Biochemist: Which surface does this antibody Fv cover on its target, the DNA binding domain-containing methylated-DNA-[protein]-cysteine S-methyltransferase from Planctomycetota? Here are the sequences, numbered sequentially along each chain.

Target: MASTRAAEVAEVLWELKRAGKVATYTAIARRAGFSAGANGRAMKACLKTIRRDWPHLQWWRAISDDKTVKAGGEQEGHLKEIGIEPSGDPQDGRASLIVEDEAVMNWEAAEETEAAELG

Starting design: VH: QVQLQQPGAELVQPGTSVRLSCKASGYTFTNSIMHWVKQRPGQGLEWIGEIDPADGDTNYNEKFKTKATLTVDKSSSTAYMQLSSLTSEDSAVYYCTRAKSPLGAFDYWGQGTLVTVSA VL: DIQMTQSPASLSASVGETVTITCRASGNVFNRLAWYQQKQGKSPQLLVYNTNKLQDGVPSRFSGSESGTQYSLKINSLQPEDFGSYYCQHTGSYPFTFGSGTKLELK

The predicted pose of the binder on its target:
Amino acid sequence: MASTRAAEVAEVLWELKRAGKVATYTAIARRAGFSAGANGRAMKACLKTIRRDWPHLQWWRAISDDKTVKAGGEQEGHLKEIGIEPSGDPQDGRASLIVEDEAVMNWEAAEETEAAELG
Amino acid sequence: QVQLQQPGAELVQPGTSVRLSCKASGYTFTNSIMHWVKQRPGQGLEWIGEIDPADGDTNYNEKFKTKATLTVDKSSSTAYMQLSSLTSEDSAVYYCTRAKSPLGAFDYWGQGTLVTVSA
Amino acid sequence: DIQMTQSPASLSASVGETVTITCRASGNVFNRLAWYQQKQGKSPQLLVYNTNKLQDGVPSRFSGSESGTQYSLKINSLQPEDFGSYYCQHTGSYPFTFGSGTKLELK
Repeated sequence: MASTRAAEVAEVLWELKRAGKVATYTAIARRAGFSAGANGRAMKACLKTIRRDWPHLQWWRAISDDKTVKAGGEQEGHLKEIGIEPSGDPQDGRASLIVEDEAVMNWEAAEETEAAELG
Repeated sequence: QVQLQQPGAELVQPGTSVRLSCKASGYTFTNSIMHWVKQRPGQGLEWIGEIDPADGDTNYNEKFKTKATLTVDKSSSTAYMQLSSLTSEDSAVYYCTRAKSPLGAFDYWGQGTLVTVSA
Repeated sequence: DIQMTQSPASLSASVGETVTITCRASGNVFNRLAWYQQKQGKSPQLLVYNTNKLQDGVPSRFSGSESGTQYSLKINSLQPEDFGSYYCQHTGSYPFTFGSGTKLELK
């Protein structure tokens, strides 16, 4: 049976889009029920599949745990459009991101809101 | 109750365009993806494309990319599909339908609009 | 593109019988496989989503399953209201595609 991890990550990306938030590889993988793996390897594999199969699910909302992106790349452009800017000069082709707490998904707060809507 | 309201029929001439409407009610319009599906008489179902009402982002079946244009009006909770350069091959029932999840189960369907293209 | 090969194209059965309709996917659909019922002159209605999850309000005599790339809809103890057309559909990649349909008729 083919893995369903990519589909589970896609569902989490949808949650992020609706909330207007981003999340780290580790946080997304935990939400989806698995470990991101060494250097986010499992998560990177999922994102490759998502970019191919469900491009409308905004794969770029998943950011690496070190909060860096390829400088000048597609993900950096998308993050800039929602107000997440690089800081300082790129190091080895990667830009560090300024990620404020309010831009990061908080599943505890989201679950409280969902429960109230159902209640 | 979730409802997707479509006009029942459109009689149109070849070479013209038609804009089909789908008015949503009973849910938060921007929280789901709207899809459009074609069904020719006595034949199966073909997925035309989708639109995210929150930002107008679209994805099309390549077969329909030059035929169909999907838009939304968030203020009226209405999705639209324009069909251009109509031919007899476009005579069909066209459904709007809501995605149950970001990965495409369609849990509510409009009644369908029968488009008849005749000289 | 992922093709959904649905069989049989038509099926005759009696009330009370158990029937199975199948779809074979030509590639991985990540368990994102749905089944719809369409009665004559009506819109399709969702029965099963994510391979084996029953939509609210659908009788438990309907069930979905998979084996490899083959997906099945089983209807136990057919009722008169179960006759009509059935379609599978995947959302595992673009374009989303439907099976060609199965017309279930009263024998």

Structural biologist: It covers two helical stretches and their neighboring loops. One presents Ala7, Glu8, Glu11, Trp14, Lys17 and Arg18; the other carries Thr49, Arg52 and Asp53 and leads into a loop with Trp54, His56 and Leu57. Binder residues are always marked VH or VL, and the rest are the target's. Every structure and outcome here is computed, with no assay behind it.

Biochemist: The starting design is our incumbent, the best so far. The first trial changes VH Glu50 to Asp, VH Asp52 to Pro, VH Asp55 to Ser and VL Gly92 to Ala. What happens?

Structural biologist: The variant is predicted to bind far more weakly. It has no reliable pose, so its contacts are unknown. In the incumbent, VH Asp52 forms salt bridges with Lys17 and Arg18, and VH Asp55 with Lys17, while VH Glu50 grazes His56 and VL Gly92 grazes Trp54. Removing two acids opposite a basic patch plausibly hurts, but the four edits share the blame.

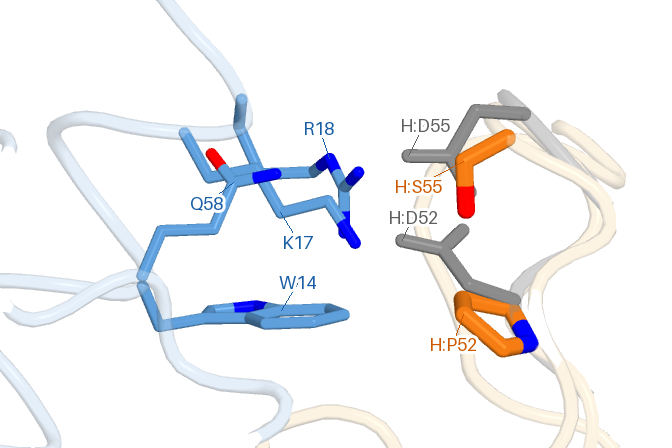
VH Asp52 to Pro and VH Asp55 to Ser are overlaid on the earlier pose, with old side chains gray, new ones orange, and target Trp14, Lys17, Arg18 and Gln58 blue. Dashes in these pictures mark polar contacts in a single prediction; the text counts only contacts that most of the models share.

Biochemist: What about VH Ser32 to Gly?

Structural biologist: Predicted binding is about the same, so the incumbent stays. This CDR-H1 serine only brushes Trp14, and glycine makes no lasting contact. Elsewhere, VL Phe30 picks up Ala7. The serine side chain seems to contribute little.

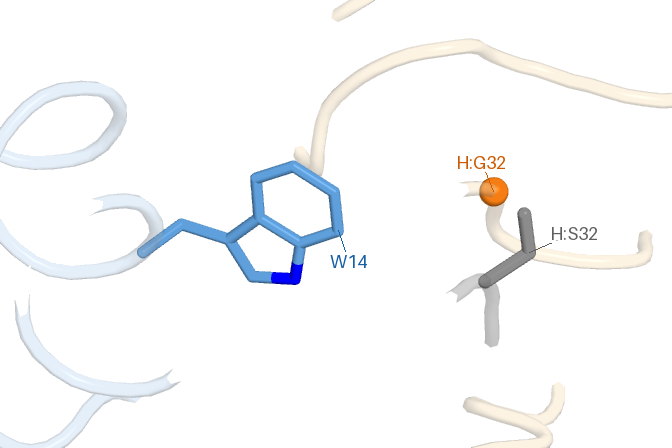
VH Ser32 to Gly is shown beside target Trp14.

Biochemist: And VH Ser32 to Thr, VH Asp55 to Met, VH Asn59 to Ile and VL Phe30 to Pro together?

Structural biologist: That combination is predicted to bind more weakly and is dropped. No trustworthy pose emerges. The edits replace the serine near Trp14, an acid paired with Lys17, an asparagine resting on His56, and a ring lying against Thr49 and Trp54. Losing the charge or the ring could each matter, but this trial cannot separate them.

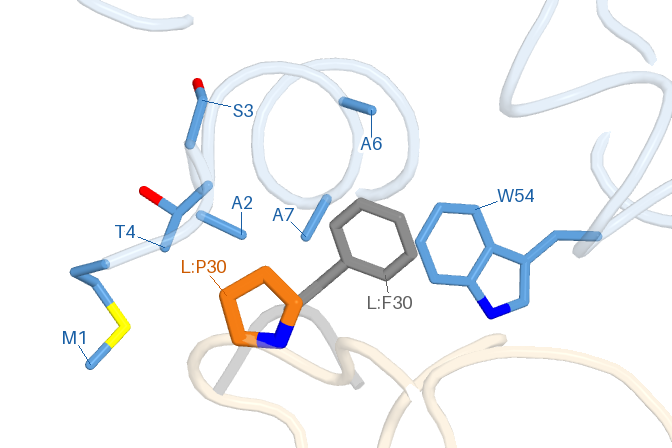
VL Phe30 to Pro is overlaid on the earlier pose, near target residues including Thr4, Ala7 and Trp54.

Biochemist: How does VL Gly92 to Val fare?

Structural biologist: It is predicted to bind much more weakly, and the starting design remains. This CDR-L3 glycine makes only glancing contact with Trp54, yet valine leaves the complex without a dependable pose. I infer that there is little room for a side chain, or that the loop needs a backbone shape that glycine adopts easily. Either would also fit the first trial, which has alanine here.

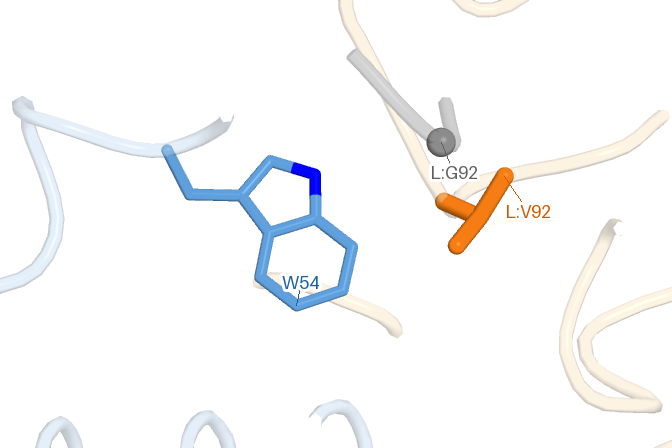
VL Gly92 to Val is shown with target Trp54.

Biochemist: What does VH Asp52 to Glu do?

Structural biologist: This one is predicted to bind more tightly and becomes the incumbent. In CDR-H2, aspartate pairs with both Lys17 and Arg18. Glutamate keeps Lys17, gives up Arg18 and adds a hydrogen bond to Trp14, while VL Phe30 gains contact with Ala7. The extra methylene probably lets one carboxylate serve both the lysine and the tryptophan.

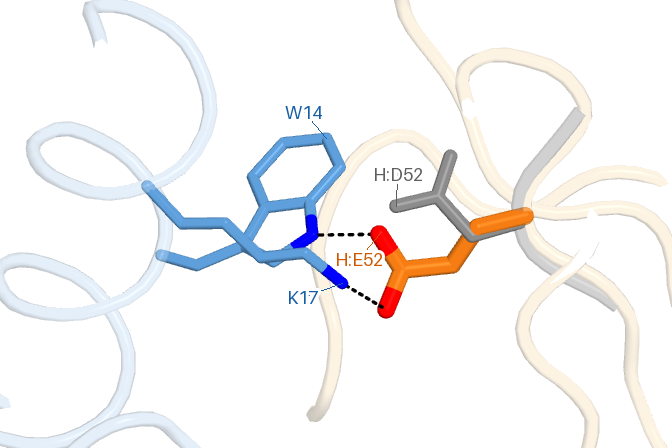
VH Asp52 to Glu is shown by target Trp14 and Lys17, with the old binder overlaid on the new pose.

Biochemist: On that background, VL Ser93 to Pro?

Structural biologist: The design is predicted to bind more tightly, so the proline is carried forward. Serine only skims Asp53 and Trp54, whereas proline sits against Asp53, although VH Pro102 loses its packing on Glu11. The ring offers a compact surface and restricts the backbone, which may hold CDR-L3 in a suitable shape.

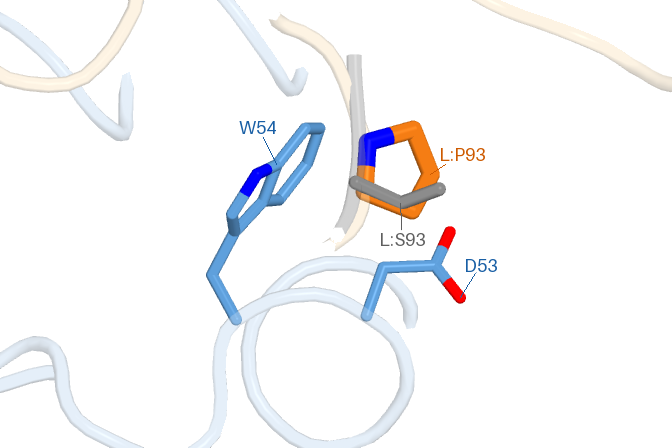
VL Ser93 to Pro is shown with target Asp53 and Trp54.

Biochemist: What comes of VH Glu52 to His?

Structural biologist: With histidine, the Fv is predicted to bind more weakly, and glutamate stays. Both side chains lie against Trp14, but histidine loses the hydrogen bond to it and the salt bridge with Lys17. Packing alone appears insufficient; a largely neutral ring cannot replace a negative charge beside lysine.

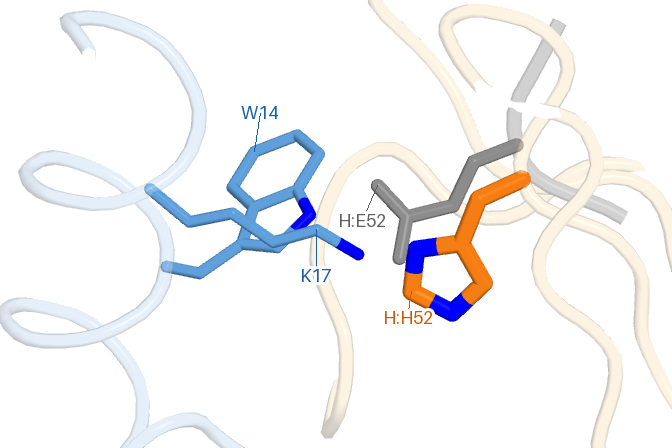
VH Glu52 to His is shown with target Trp14 and Lys17.

Biochemist: And VL Phe30 to Tyr?

Structural biologist: Predicted binding hardly changes, so the edit is not kept. In CDR-L1, tyrosine retains the contacts with Ala7, Thr49 and Trp54, adds packing on Asp53, and hydrogen bonds to Arg52 and Asp53. VH Thr28 also gains a hydrogen bond to the backbone of Glu117. The extra contacts bring no clear benefit, perhaps because the polar groups give up water to form them.

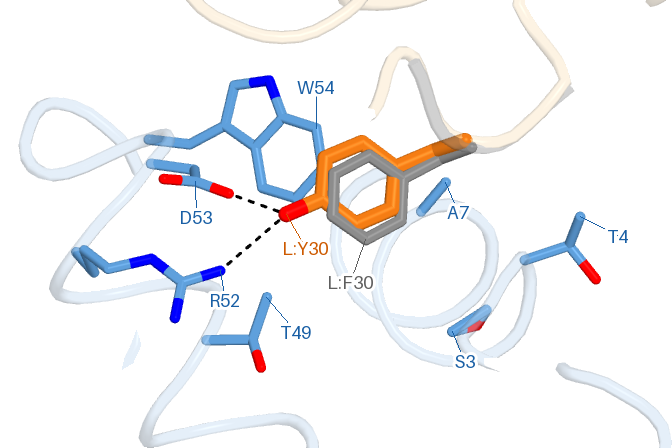
VL Phe30 to Tyr is shown among target residues including Ala7, Thr49, Arg52, Asp53 and Trp54.

Biochemist: Suppose VL Phe30 to Tyr comes with VH Lys100 to Leu, VL Val29 to Ile and VL Tyr94 to Asn?

Structural biologist: Together they give a design predicted to bind more tightly, and all four enter the incumbent. VL Asn94 keeps the hydrogen bond to His56 and trades tyrosine's packing there for a backbone-to-backbone hydrogen bond with Asp53. VL Tyr30 makes the contacts just described and also reaches Thr4, and VH Glu52 now rests against Lys17. VH position 100 grazes Trp14 either way, and VL position 29 has no steady target contact. Since VL Tyr30 alone is neutral, the gain probably needs at least one of its companions, but I cannot say which.

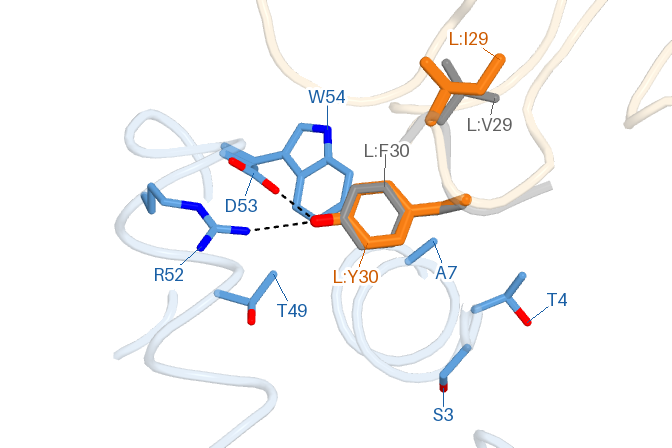
VL Phe30 to Tyr and VL Val29 to Ile are shown near target residues including Thr4, Arg52, Asp53 and Trp54.

Biochemist: What about VH Glu50 to Asp by itself?

Structural biologist: There is no real difference in predicted binding, and the incumbent holds. Glutamate only brushes His56, and the shorter aspartate loses even that. This hints that the edit is not the main problem in the first trial, though the background differs.

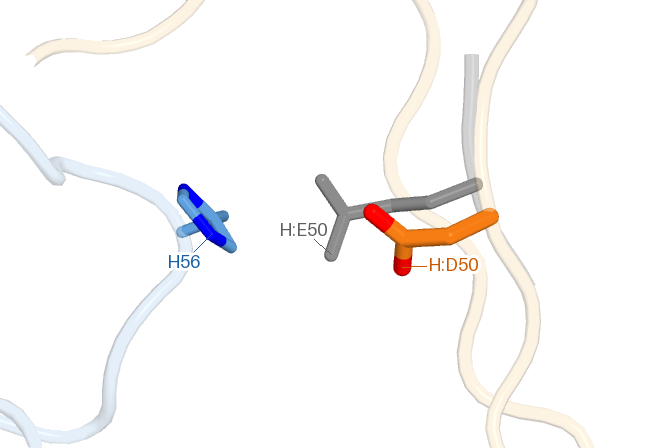
VH Glu50 to Asp is shown with target His56.

Biochemist: How about VH Leu100 to Lys, VH Pro102 to Leu, VL Pro93 to Ser and VL Asn94 to Trp?

Structural biologist: The set is predicted to bind more weakly and is discarded. VH Leu102 keeps proline's contacts with Trp14 and Leu57, adding Ala10 and a backbone hydrogen bond to Glu11, while VH Lys100 loses the light touch on Trp14. VL Ser93 no longer packs on Asp53. VL Trp94 lies against Trp54 and His56 but lacks both of asparagine's hydrogen bonds. Elsewhere, VH Glu52 stops packing on Trp14 and Lys17, and VH Asn59 on His56. The bulkier residues may disturb the fit, but undoing the favorable VL Pro93 could also contribute.

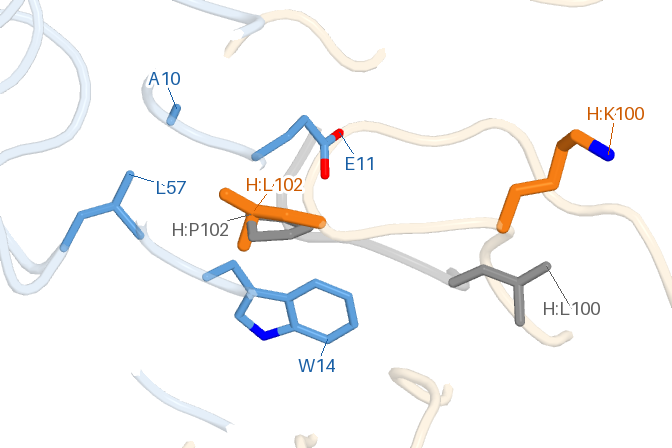
VH Pro102 to Leu and VH Leu100 to Lys are shown with target Ala10, Glu11, Trp14 and Leu57.

Biochemist: What happens with VH Leu103 to Tyr?

Structural biologist: It is predicted to bind far more weakly, so leucine stays. This CDR-H3 leucine nestles among Ala7, Glu11 and Trp54, with a backbone hydrogen bond to Glu11. Tyrosine still touches Glu11 and Trp54, but exchanges Ala7 for Ala10 and Leu57 and loses that bond. VH Ser101 also loses its hydrogen bond to Glu11, VH Pro102 its packing on Leu57, and VH Asn31 its packing on Arg18. The ring seems to fit poorly and unsettle its neighbors.

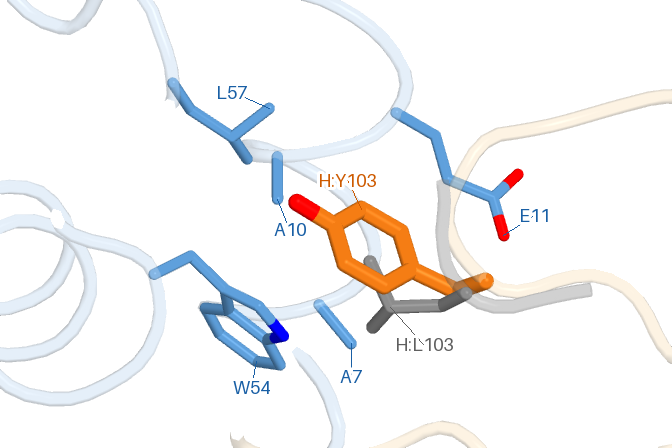
VH Leu103 to Tyr is shown with target Ala7, Ala10, Glu11, Trp54 and Leu57.

Biochemist: And VH Thr30 to Ser, VH Asp55 to Leu, VH Leu103 to Ile and VL Pro93 to Ser?

Structural biologist: This variant is predicted to bind much more weakly and is set aside. VH Ser30 loses a faint contact with Arg18, and VH Leu55 only skims Lys17 and Gln58, with no salt bridge. VH Ile103 keeps leucine's packing partners but not the backbone bond to Glu11, and VL Ser93 loosens the contact with Asp53. VH Asn31 lets go of Arg18, and VH Glu52 loses its hydrogen bond to Trp14. New backbone hydrogen bonds, from VH Leu100 to Trp14 and VL Thr91 to Trp54, and packing of VL Arg32 on Ala7 evidently do not compensate. No single edit can be blamed.

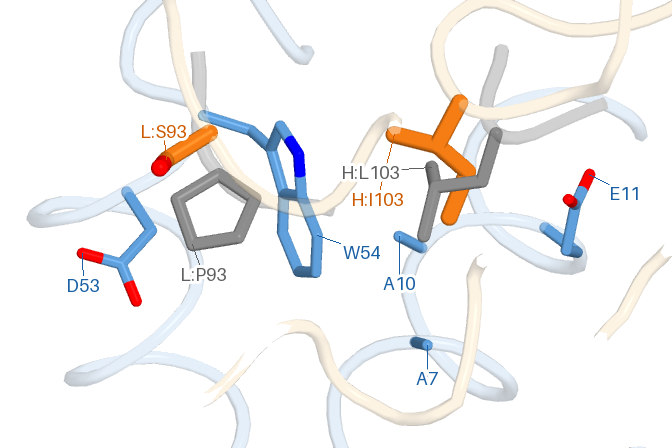
VH Leu103 to Ile and VL Pro93 to Ser are shown with target Ala7, Ala10, Glu11, Asp53 and Trp54.

Biochemist: What does VH Asn31 to Asp give?

Structural biologist: Predicted binding stays roughly level, and the incumbent is unchanged. Asparagine packs against Arg18 and hydrogen bonds to it; aspartate makes a salt bridge and a backbone hydrogen bond with it instead. One polar arrangement apparently substitutes for another, so adding a charge pair need not help.

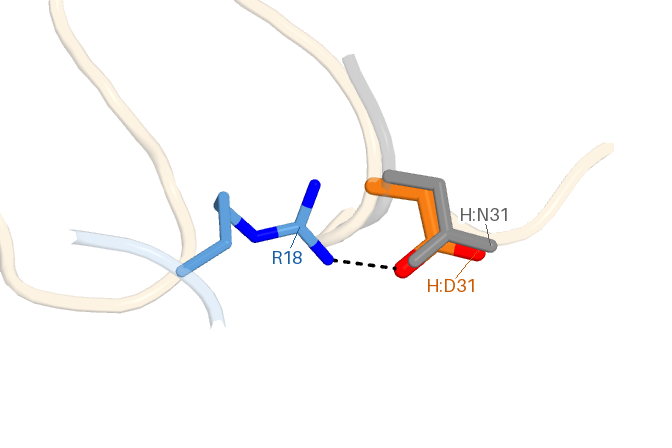
VH Asn31 to Asp is shown with target Arg18.

Biochemist: And VH Leu103 to Phe?

Structural biologist: Phenylalanine makes a design predicted to bind far more weakly, and leucine is retained. Like tyrosine, it touches Ala10, Glu11, Trp54 and Leu57, losing Ala7 and the backbone bond to Glu11. VH Pro102 again comes off Leu57, and VH Asn31 stops packing on Arg18. With both aromatics behaving alike, the likely trouble is the ring's size and shape rather than the hydroxyl.

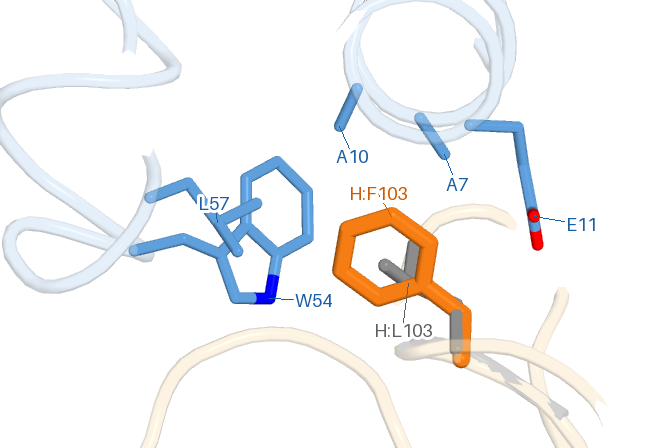
VH Leu103 to Phe is shown with target Ala7, Ala10, Glu11, Trp54 and Leu57.

Biochemist: Which design is best overall?

Structural biologist: The incumbent carrying VH Glu52 and VH Leu100 with VL Ile29, VL Tyr30, VL Pro93 and VL Asn94. It is predicted to bind far more tightly than the start, and its modelled interface is confident.

Final design: VH: QVQLQQPGAELVQPGTSVRLSCKASGYTFTNSIMHWVKQRPGQGLEWIGEIEPADGDTNYNEKFKTKATLTVDKSSSTAYMQLSSLTSEDSAVYYCTRALSPLGAFDYWGQGTLVTVSA VL: DIQMTQSPASLSASVGETVTITCRASGNIYNRLAWYQQKQGKSPQLLVYNTNKLQDGVPSRFSGSESGTQYSLKINSLQPEDFGSYYCQHTGPNPFTFGSGTKLELK

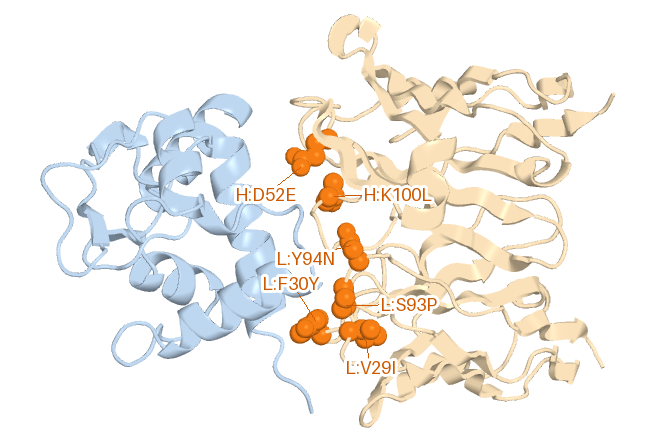
The whole final complex is shown with the target pale blue, the binder pale orange, and side chains that differ from the start as orange spheres.

Biochemist: So what does this target want from a binder?

Structural biologist: The predictions favor acids around Lys17, especially a glutamate at VH 52 that also reaches Trp14. VH Asp55 and VH Asp57 join it, though every loss of VH Asp55 comes with other edits. They favor leucine at VH 103, between Ala7, Glu11 and Trp54, with VH Pro102 beside it on Trp14 and Leu57. Along Asp53 to His56 they favor a compact CDR-L3: glycine at VL 92, proline at VL 93 and, less certainly, asparagine at VL 94. Either phenylalanine or tyrosine serves at VL 30, and VL Arg32 pairs with Glu8 and Glu11, though no trial varies it.

They tolerate the small changes tried at VH 31, VH 32 and VH 50. They argue against aromatic rings at VH 103, valine at VL 92, and removing negative charge opposite Lys17.